The site on this WYL domain-containing protein from Bacillaceae posed a mixed chemical problem. Its strands carried methionine, leucine and isoleucine side chains, which prefer to be shielded from water, close to lysines and arginines, which are costly to bury. An antibody Fv had to accommodate both kinds of surface.

Target sequence: MDRLLLRSCIDKKTIEIIYMSNKGLMTKRTISVKQVNEHTVYGYCHLRKGIRSFKKENILAVMPKRSKVEEGLI

Starting Fv: VH: EVQLVESGGGLVQPGGSLRLSCAASGFTSDLYRMHWVRQAPGKGLEWVASILTFVSRPYYADSVKGRFTISADTSKNTAYLQMNSLRAEDTAVYYCAREPFFVEEETVQGQIYWGQGTLVTVSS VL: DIQMTQSPSSLSASVGDRVTITCRASQSIVEAVAWYQQKPGKAPKLLIYSADTLASGVPSRFSGSRSGTDFTLTISSLQPEDFATYYCQQQYFKTGTFGQGTKVEIK

Predicted complex (target, then binder):
């Protein structure tokens, strides 16, 4: 997990995360990582167009950004 | 119409192995979390394992770590639970459940779907 | 693993009664609690998610609430079809721990 987060930060690449929200909902977020701390990741959220904080313990998966074709959505 | 069907339950001796299957139909997304939840006779629900299917990321209850393996084959819309080194306390009805994810936090209602369950009996 | 302590373990009630069931989480799970109903021989059915959000098709007599790490399921006026066992579940962490269950029986 941290390797992909740090690579996003260093390489300035957009990634996708699966994040467990405070409401217990599994959500997919598209972010560009700006900073990785011990317990927290700060990233630009492309949907919300702003910097958001993410608790590492709530990040269920980190993956390269998938196109809609790769997800089977188009 | 969405449906989950478990199979592969049966009678097995202590120390034995069994593989459960959970076949899904009617779902449109390949991004989901599958769970196995068990219920011993006359007892409550116990979460056993889950998997994020796209990245094949598993999680296990402490009671089954090292003995059980959850996996998924998204091309067959099927999740599996490989159960090794079975013990009497593993006797239960095993349910599979499928949890969707949201693309936007507030636009899709969360609906977990459950199968009917399959009985696993571990006895001498 | 996080503990979910559910109470009571059972209760007897009459049709029309107001019923409350509580769960306490051993640490903060914010709002990440689901409530399920289960009848004998059937799979659980989701009633409430995100602590207080009613699942699709669930009657409005069911409601959920949160106070810190204490969570409550309320049935405002018990109906004959509500006699069942109820479970809470935490969904905040990577595990999905259940409470011990509450059996609601007819008086």
């Amino acid at each position: 997990m941290d390797r992909l987060l740090l690579r996003s930060c260093i390489d300035k690449k957009t990634i996708e995360i699966i994040y467990m929200s405070n409401k217990g909902l599994m959500t997919k977020r598209t972010i560009s990582v700006k900073q990785v701390n011990e317990h927290t990741v700060y990233g630009y959220c492309h949907l919300r167009k702003g910097i958001r904080s993410f608790k590492k313990e709530n990040i269920l998966a980190v993956m390269p950004k998938r196109s809609k074709v790769e997800e089977g959505l188009i | 119409e969405v449906q989950l069907v478990e199979s592969g339950g049966g009678l097995v001796q202590p120390g034995g192995s069994l593989r459960l299957s959970c076949a899904a139909s009617g779902f449109t997304s390949d991004l989901y979390r599958m769970h196995w939840v068990r219920q011993a006779p006359g007892k409550g629900l116990e979460w056993v394992a889950s998997i994020l299917t796209f990245v094949s990321r598993p999680y296990y209850a402490d009671s089954v770590k090292g003995r059980f393996t959850i996996s998924a084959d998204t091309s067959k819309n099927t999740a599996y639970l490989q159960m090794n080194s079975l013990r009497a306390e593993d006797t239960a009805v095993y349910y599979c459940a499928r949890e969707p994810f949201f693309v936007e936090e507030e636009t899709v209602q969360g609906q977990i779907y459950w199968g009917q369950g399959t009985l696993v009996t571990v006895s001498s | 693993d996080i503990q979910m302590t559910q109470s009571p373990s059972s209760l007897s009630a009459s049709v029309g009664d107001r019923v409350t069931i509580t769960c306490r989480a051993s640490q903060s799970i914010v709002e990440a609690v689901a409530w399920y109903q289960q009848k004998p021989g059937k799979a659980p059915k989701l009633l409430i998610y995100s602590a207080d959000t009613l699942a699709s098709g669930v009657p409005s007599r069911f409601s959920g609430s949160r106070s810190g790490t204490d969570f409550t399921l309320t049935i405002s006026s018990l109906q004959p079809e509500d006699f069942a066992t109820y479970y809470c579940q935490q969904q905040y962490f990577k595990t999905g721990t259940f409470g011990q269950g509450t059996k609601v029986e007819i008086k």

Every structure and binding outcome described here was predicted by computation, and none was measured. Numbering is sequential along each chain. Binder residues are marked HC (heavy chain) or LC (light chain), and unmarked residues belong to the target.

At the start, CDR-H3 lay along the target's L25 to R29, CDR-H2 covered L60, A61 and M63, and the light chain reached N22, K23 and N58. Each new design was made from the best so far, called the working design.

## Design 1: HC R33A/LC Y92G

The HC R33A/LC Y92G mutations were predicted to spare affinity for the target. Alanine at HC 33 still rested against M26, as arginine had. Glycine at LC 92 gave up the tyrosine's hydrogen bond and packing with N58 and only grazed M20. LC V30 and LC E31 lost their hold on N22 and K23, while LC A32 met K23 and LC Q91 met G24, perhaps in compensation. The starting Fv remained the working design.

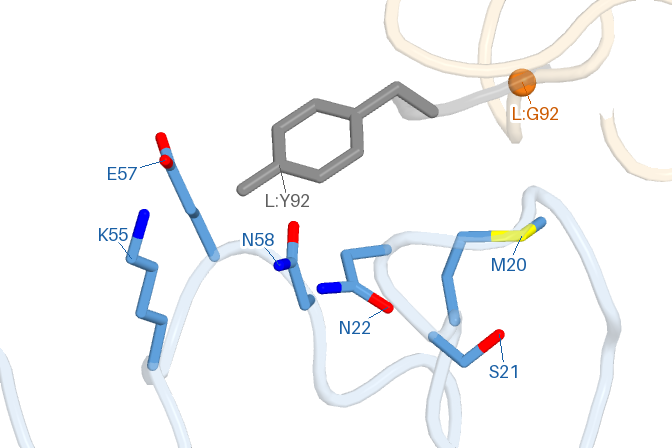
LC Y92G is shown near target M20, E57 and N58, with the old side chain gray, the new residue orange and the target blue. Dashes in these pictures mark polar contacts in a single prediction; the description keeps to bonds found in a majority of the models.

## Design 2: HC L31F/HC F102G

By the model's reckoning, HC L31F/HC F102G was about as good a binder as the working design. Phenylalanine at HC 31 reached K28, M63 and R66, where leucine had only brushed K28. Glycine at HC 102 lost the packing against L25 but kept the main-chain hydrogen bonds to M26 and K28, which need no side chain. The gain and loss may have offset each other, and neither mutation was kept.

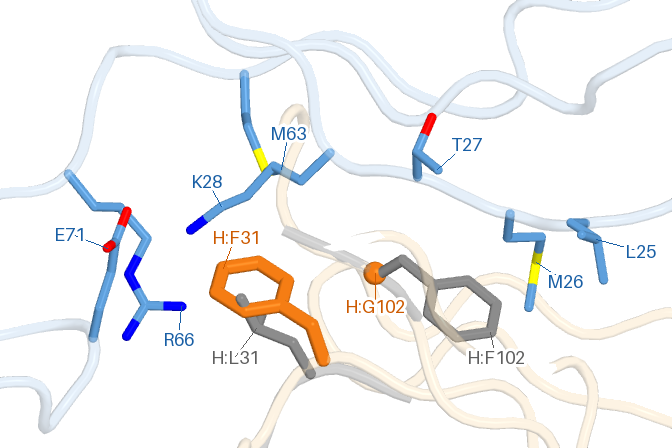
HC F102G and HC L31F are shown with target L25 to K28, M63 and R66.

## Design 3: HC E105D/LC E31K

With HC E105D/LC E31K in place, predicted binding was stronger than for the working design. The shorter acid in CDR-H3 moved its salt bridge from R29 to R48. In CDR-L1, lysine lay against K23, giving up the glutamate's salt bridge there and its backbone bond to N22. LC S50 also lost its packing with K23.

New packing appeared between HC F102 and T27, LC A32 and G24, and LC Y92 and M20. A better overall fit may have outweighed the lost polar contacts, although neither mutation could be credited alone. Both were carried forward.

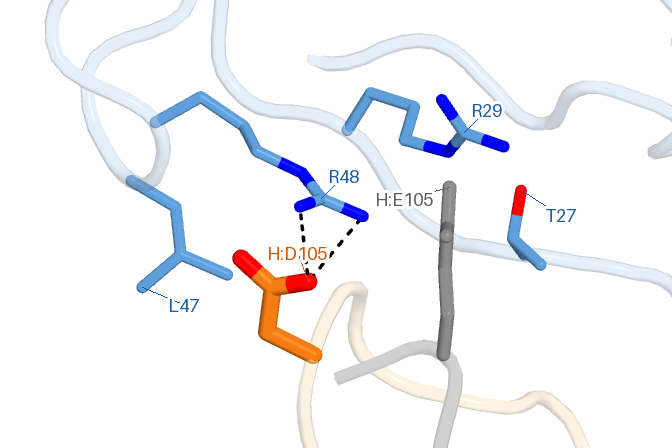
HC E105D is shown with target T27, R29, L47 and R48.

## Design 4: HC F54V/LC K31R

Put simply, HC F54V/LC K31R left the modelled binder sticking much as before. Valine in CDR-H2 kept the contact with M63 and exchanged R66 for I18, suggesting that a smaller nonpolar group could serve this patch. Arginine at LC 31 preserved both the positive charge and the contact with K23. The working design was unchanged.

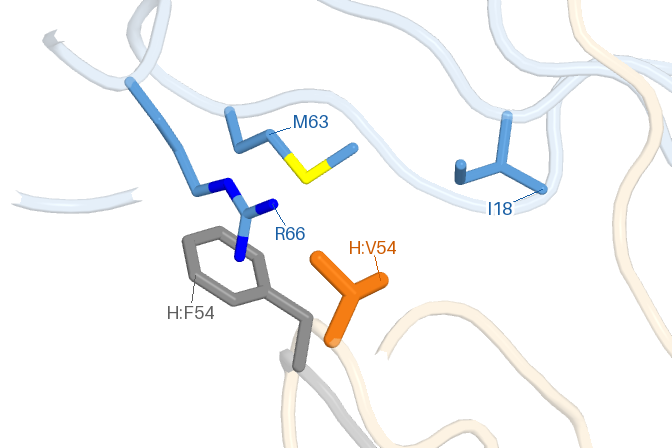
HC F54V is shown with target I18, M63 and R66.

## Design 5: HC F102Q/LC A32K

HC F102Q/LC A32K was a large predicted regression from the working design. HC F102 had covered L25, M26 and T27 while pairing with the target's backbone, and LC A32 had sat against G24. The variant could not be placed reliably, so its contacts were unknown. Since Design 2 had tolerated loss of the ring, a long, charged lysine in alanine's small space was a plausible but unproven cause. The pair was dropped.

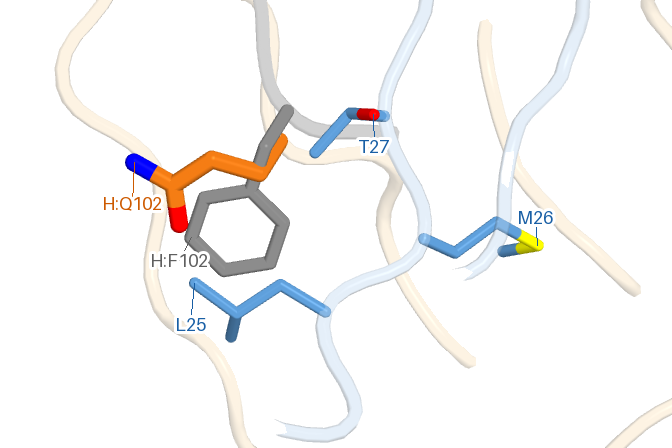
HC F102Q is shown with target L25, M26 and T27.

## Design 6: HC R57I/LC S50W

The HC R57I/LC S50W mutations severely compromised predicted affinity and were discarded. Both original residues had hydrogen-bonded to the target's backbone, HC R57 at L60 and LC S50 at K23. Isoleucine has no side-chain donor, and tryptophan may have been too bulky for the serine's position. With no dependable structure for the variant, these remained inferences.

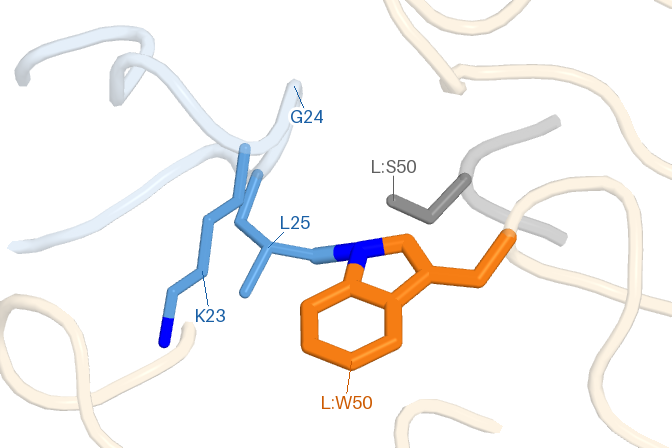
LC S50W is shown with target K23, G24 and L25.

## Design 7: HC F101I/LC F93P

By the model's reckoning, HC F101I/LC F93P was a stronger binder than the working design. Isoleucine kept the phenylalanine's contacts with I18 and M26 and took over T27 from HC F102. In CDR-L3, proline lay against M20, whereas phenylalanine had touched L60. HC E104 gained a main-chain hydrogen bond with K28, and LC Y92 a hydrogen bond to E57.

Branched isoleucine favors an extended backbone and proline restricts a loop, so the pair may have settled both loops against the target. Both entered the working design.

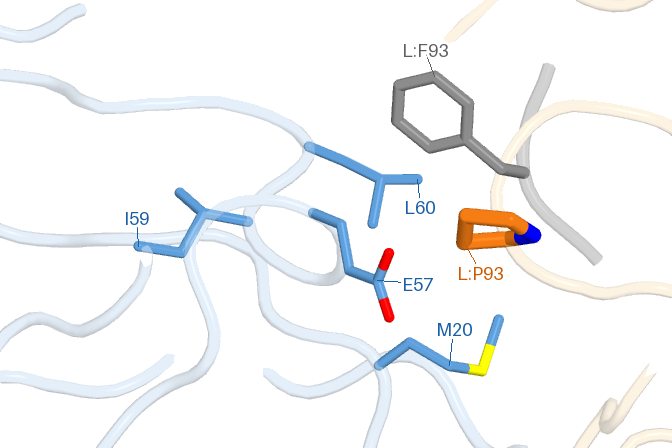
LC F93P is shown with target M20, E57, I59 and L60.

## Design 8: HC L52W/LC S50Y

With HC L52W/LC S50Y in place, computed binding was far weaker, and no trustworthy arrangement of the complex emerged. HC L52 had fitted against M26 and L60, and LC S50 had bonded to the backbone of K23. Larger aromatic groups could have crowded either position, but their effects could not be separated. Neither was kept.

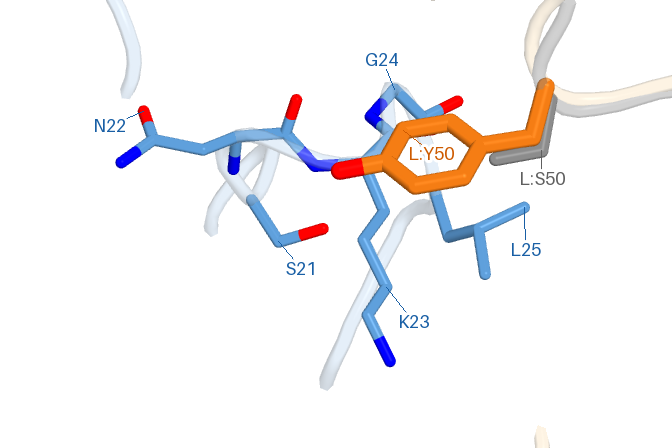
LC S50Y is shown laid onto the earlier design's pose, beside target S21 to L25.

## Design 9: HC P100I/LC S50E

In short, HC P100I/LC S50E made the binder stick far less tightly in the prediction, and its position became uncertain. HC P100 had only skimmed M26, though it may have shaped CDR-H3. At LC 50, glutamate replaced a short hydrogen-bond donor with a longer, charged acceptor. Recurring losses with different replacements cast suspicion on changing that serine, although another mutation had always accompanied it. The working design stood.

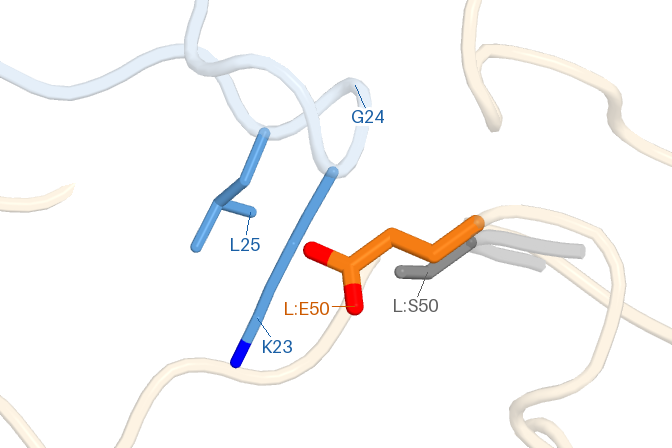
LC S50E is shown with target K23, G24 and L25.

## Design 10: HC V103E

HC V103E was a predicted improvement on the working design. Valine had scarcely reached K28, whereas the longer glutamate formed a salt bridge with it. HC L31 also picked up contact with I18. Because the mutation came alone, the gain could be assigned to it, most likely through charge pairing with a lysine whose backbone CDR-H3 already held. It was carried forward.

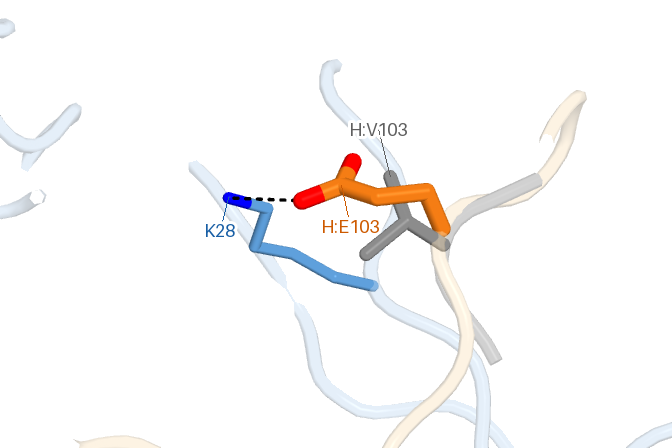
HC V103E is shown with target K28.

## Design 11: LC V30S/LC K31E

The LC V30S/LC K31E mutations left predicted affinity about level and were not adopted. Serine touched N22 as valine had, and the restored glutamate recovered its salt bridge with K23 and backbone bond to N22. LC A32 traded packing at G24 for a backbone bond to N22, and HC V108 replaced HC F102 against L25. The K23 salt bridge thus seemed to bring little net benefit, perhaps because water competes well for exposed charges.

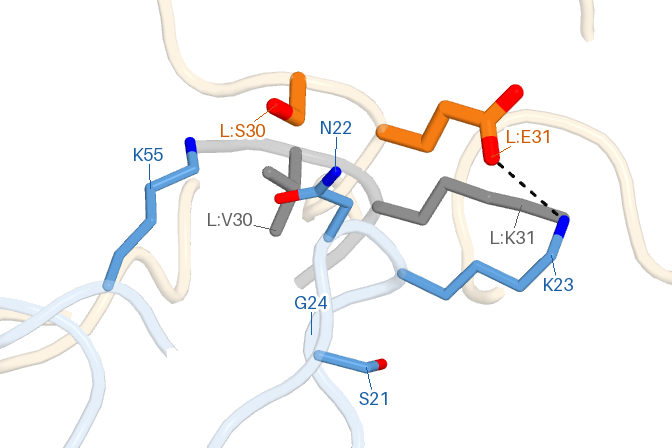
LC K31E and LC V30S are shown with target S21 to G24 and K55.

## Design 12: HC P100L/HC F102N

As modelled, HC P100L/HC F102N bound about as well as the working design, which was retained. Leucine, like proline, made only glancing contact with M26. Asparagine lost the ring's contact with L25 but preserved the main-chain pairing with M26 and K28, added a hydrogen bond to the M26 backbone and touched T27. HC V108 covered L25 instead. The backbone at HC 102 again appeared to matter more than the ring.

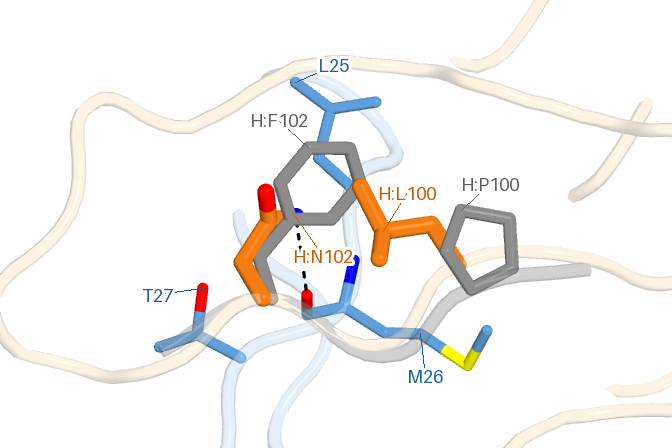
HC F102N and HC P100L are shown with target L25, M26 and T27.

## Design 13: HC F102Y/LC Y49H

With HC F102Y/LC Y49H in place, expected binding was about the same as for the working design. Tyrosine at HC 102 kept the backbone bonds to M26 and K28 but no longer pressed on L25, and histidine at framework position LC 49 largely withdrew from that leucine too. These particular contacts with L25 therefore looked dispensable. Neither mutation was kept.

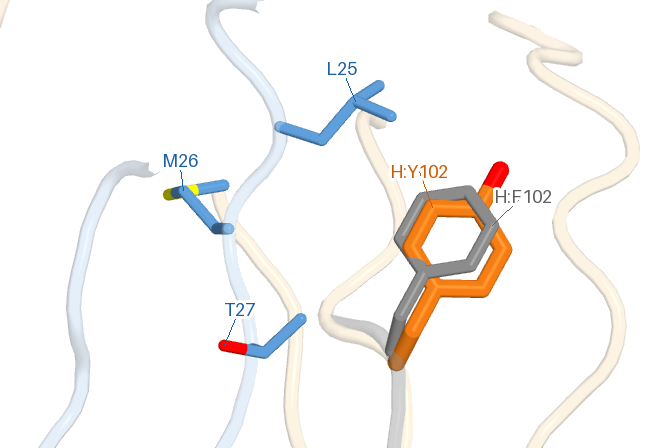
HC F102Y is shown with target L25, M26 and T27.

## Design 14: HC F54Q/HC F102D

Put simply, HC F54Q/HC F102D made the modelled binder stick much less tightly, with no reliable bound structure. The rings had lain against M63 and R66 (HC F54) and against L25 (HC F102). Each had been replaced before without evident cost, which pointed to the incoming chemistry. Glutamine may have suited the M63 patch poorly, or aspartate may have been costly to bury beside the paired backbones. The pair was discarded.

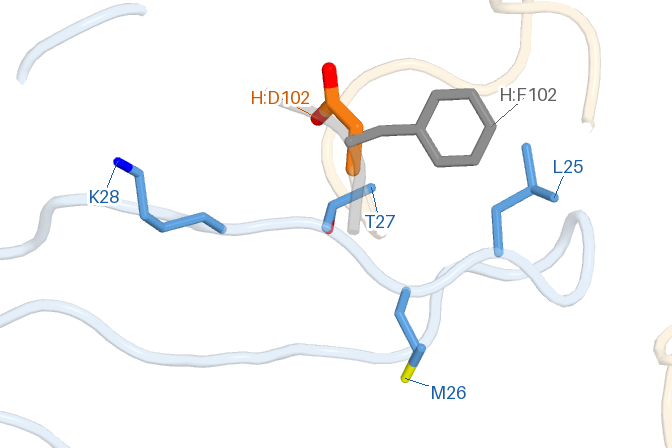
HC F102D is shown laid onto the earlier design's pose, beside target L25 to K28.

## Design 15: HC G110Y/LC Q91F

HC G110Y/LC Q91F registered as a computed improvement on the working design. Glycine at HC 110 had made no consistent contact, whereas tyrosine lay against L25, which HC F102 released. Phenylalanine at LC 91 only brushed M20, as glutamine had. LC K31 gained a backbone bond to N22, and LC Y92 lost contact with M20.

New cover for L25 was the most visible explanation, but an indirect contribution from LC F91 could not be excluded. Both mutations were carried forward.

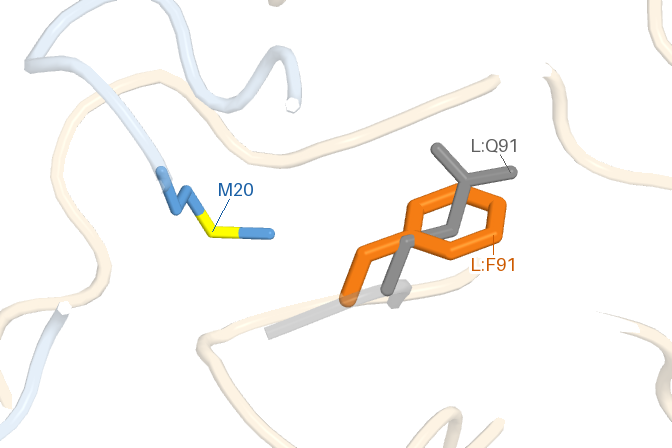
LC Q91F is shown with target M20.

## Design 16: HC R57K

The HC R57K mutation was predicted to spare affinity. By this stage the arginine had lost its original hydrogen bond and merely grazed L60, and lysine did likewise. Exchanging one basic residue for another at so loose a contact apparently mattered little. The working design kept arginine.

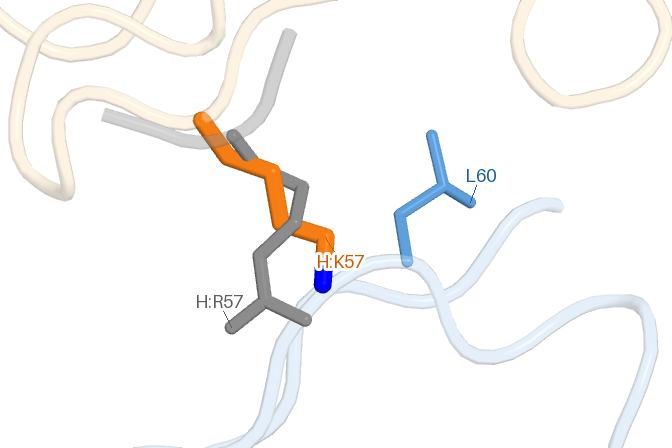
HC R57K is shown with target L60.

## Design 17: HC R33N/HC E104I

By the model's reckoning, HC R33N/HC E104I was a far weaker binder and was dropped. Asparagine at HC 33 maintained contact with M26. Isoleucine at HC 104 lay against R29, L47 and R48, but lacked the glutamate's backbone bond to K28 and the salt bridges it had by then formed with R29 and R48. A renewed bridge from HC D105 to R48 did not make up the deficit. The contacts implicated the lost glutamate, although that mutation was not tested alone.

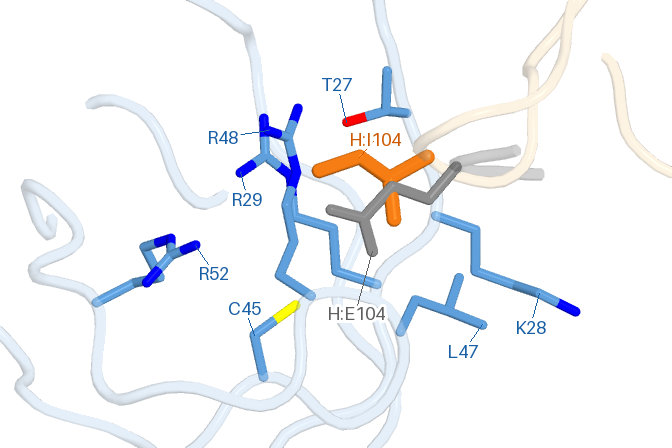
HC E104I is shown with target K28, R29, L47 and R48.

## Design 18: HC V55T/HC R57L

With HC V55T/HC R57L in place, predicted binding was about the same as for the working design. Threonine, close to valine in shape, kept contact with M63 and also touched A61. Leucine exchanged the arginine's faint contact with L60 for packing against A61. This edge of CDR-H2 seemed permissive, and neither mutation was adopted.

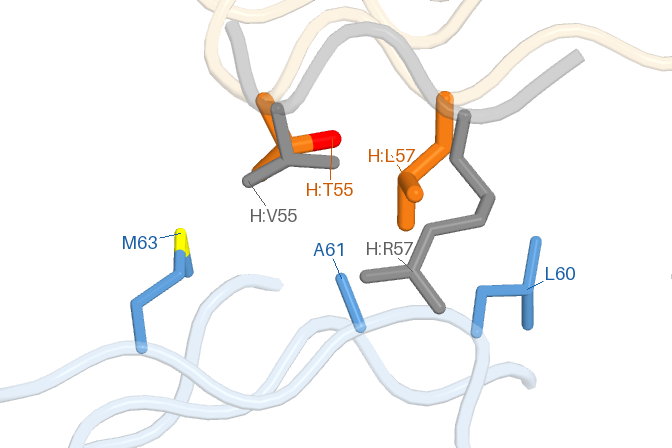
HC V55T and HC R57L are shown with target L60, A61 and M63.

## The resulting Fv

Design 15 was the best overall, carrying HC F101I/V103E/E105D/G110Y and LC E31K/Q91F/F93P. It was predicted to bind far better than the starting Fv, although its interface was modelled with only moderate confidence.

Final Fv: VH: EVQLVESGGGLVQPGGSLRLSCAASGFTSDLYRMHWVRQAPGKGLEWVASILTFVSRPYYADSVKGRFTISADTSKNTAYLQMNSLRAEDTAVYYCAREPIFEEDETVQYQIYWGQGTLVTVSS VL: DIQMTQSPSSLSASVGDRVTITCRASQSIVKAVAWYQQKPGKAPKLLIYSADTLASGVPSRFSGSRSGTDFTLTISSLQPEDFATYYCQQFYPKTGTFGQGTKVEIK

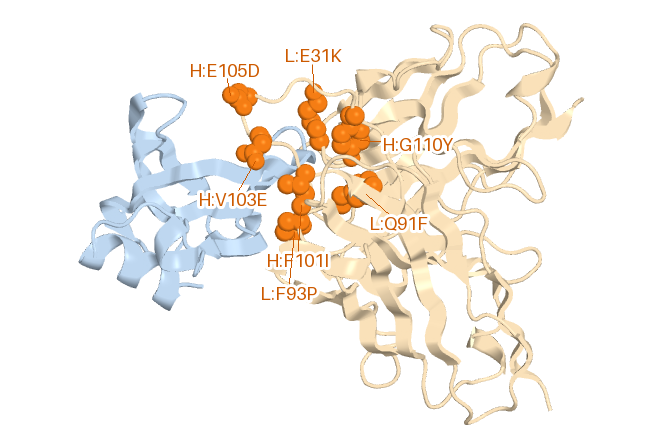
The final complex is shown with the target pale blue, the binder pale orange and the side chains that differ from the start as orange spheres.

## What the target asked of a binder

The predictions favored a CDR-H3 that paired with the backbone of M26 and K28, through HC 102 and HC 104, and offered acids to the basic residues nearby. Glutamate at HC 103, facing K28, was the only gain isolated to a single mutation. Glutamate at HC 104 served R29 and R48, with aspartate at HC 105 alongside.

They also favored nonpolar cover for the hydrophobic strands: isoleucine at HC 101 against I18 and M26, tyrosine at HC 110 over L25, leucine at HC 52 against L60, and phenylalanine or valine at HC 54 against M63. In the light chain, the preferred arrangement had a small hydrogen-bonding serine at LC 50 and proline at LC 93. LC Y92 bonded to E57 and N58, though an early design tolerated its loss. LC 31 accepted either charge, and HC 102 accepted glycine, asparagine or tyrosine.

The changes to avoid were inferred from paired mutations and were therefore less certain. Large predicted losses accompanied bulk or charge at LC 50 and LC 32, beside K23 and G24, as well as tryptophan at HC 52, glutamine at HC 54 together with aspartate at HC 102, and a nonpolar replacement for the acid at HC 104.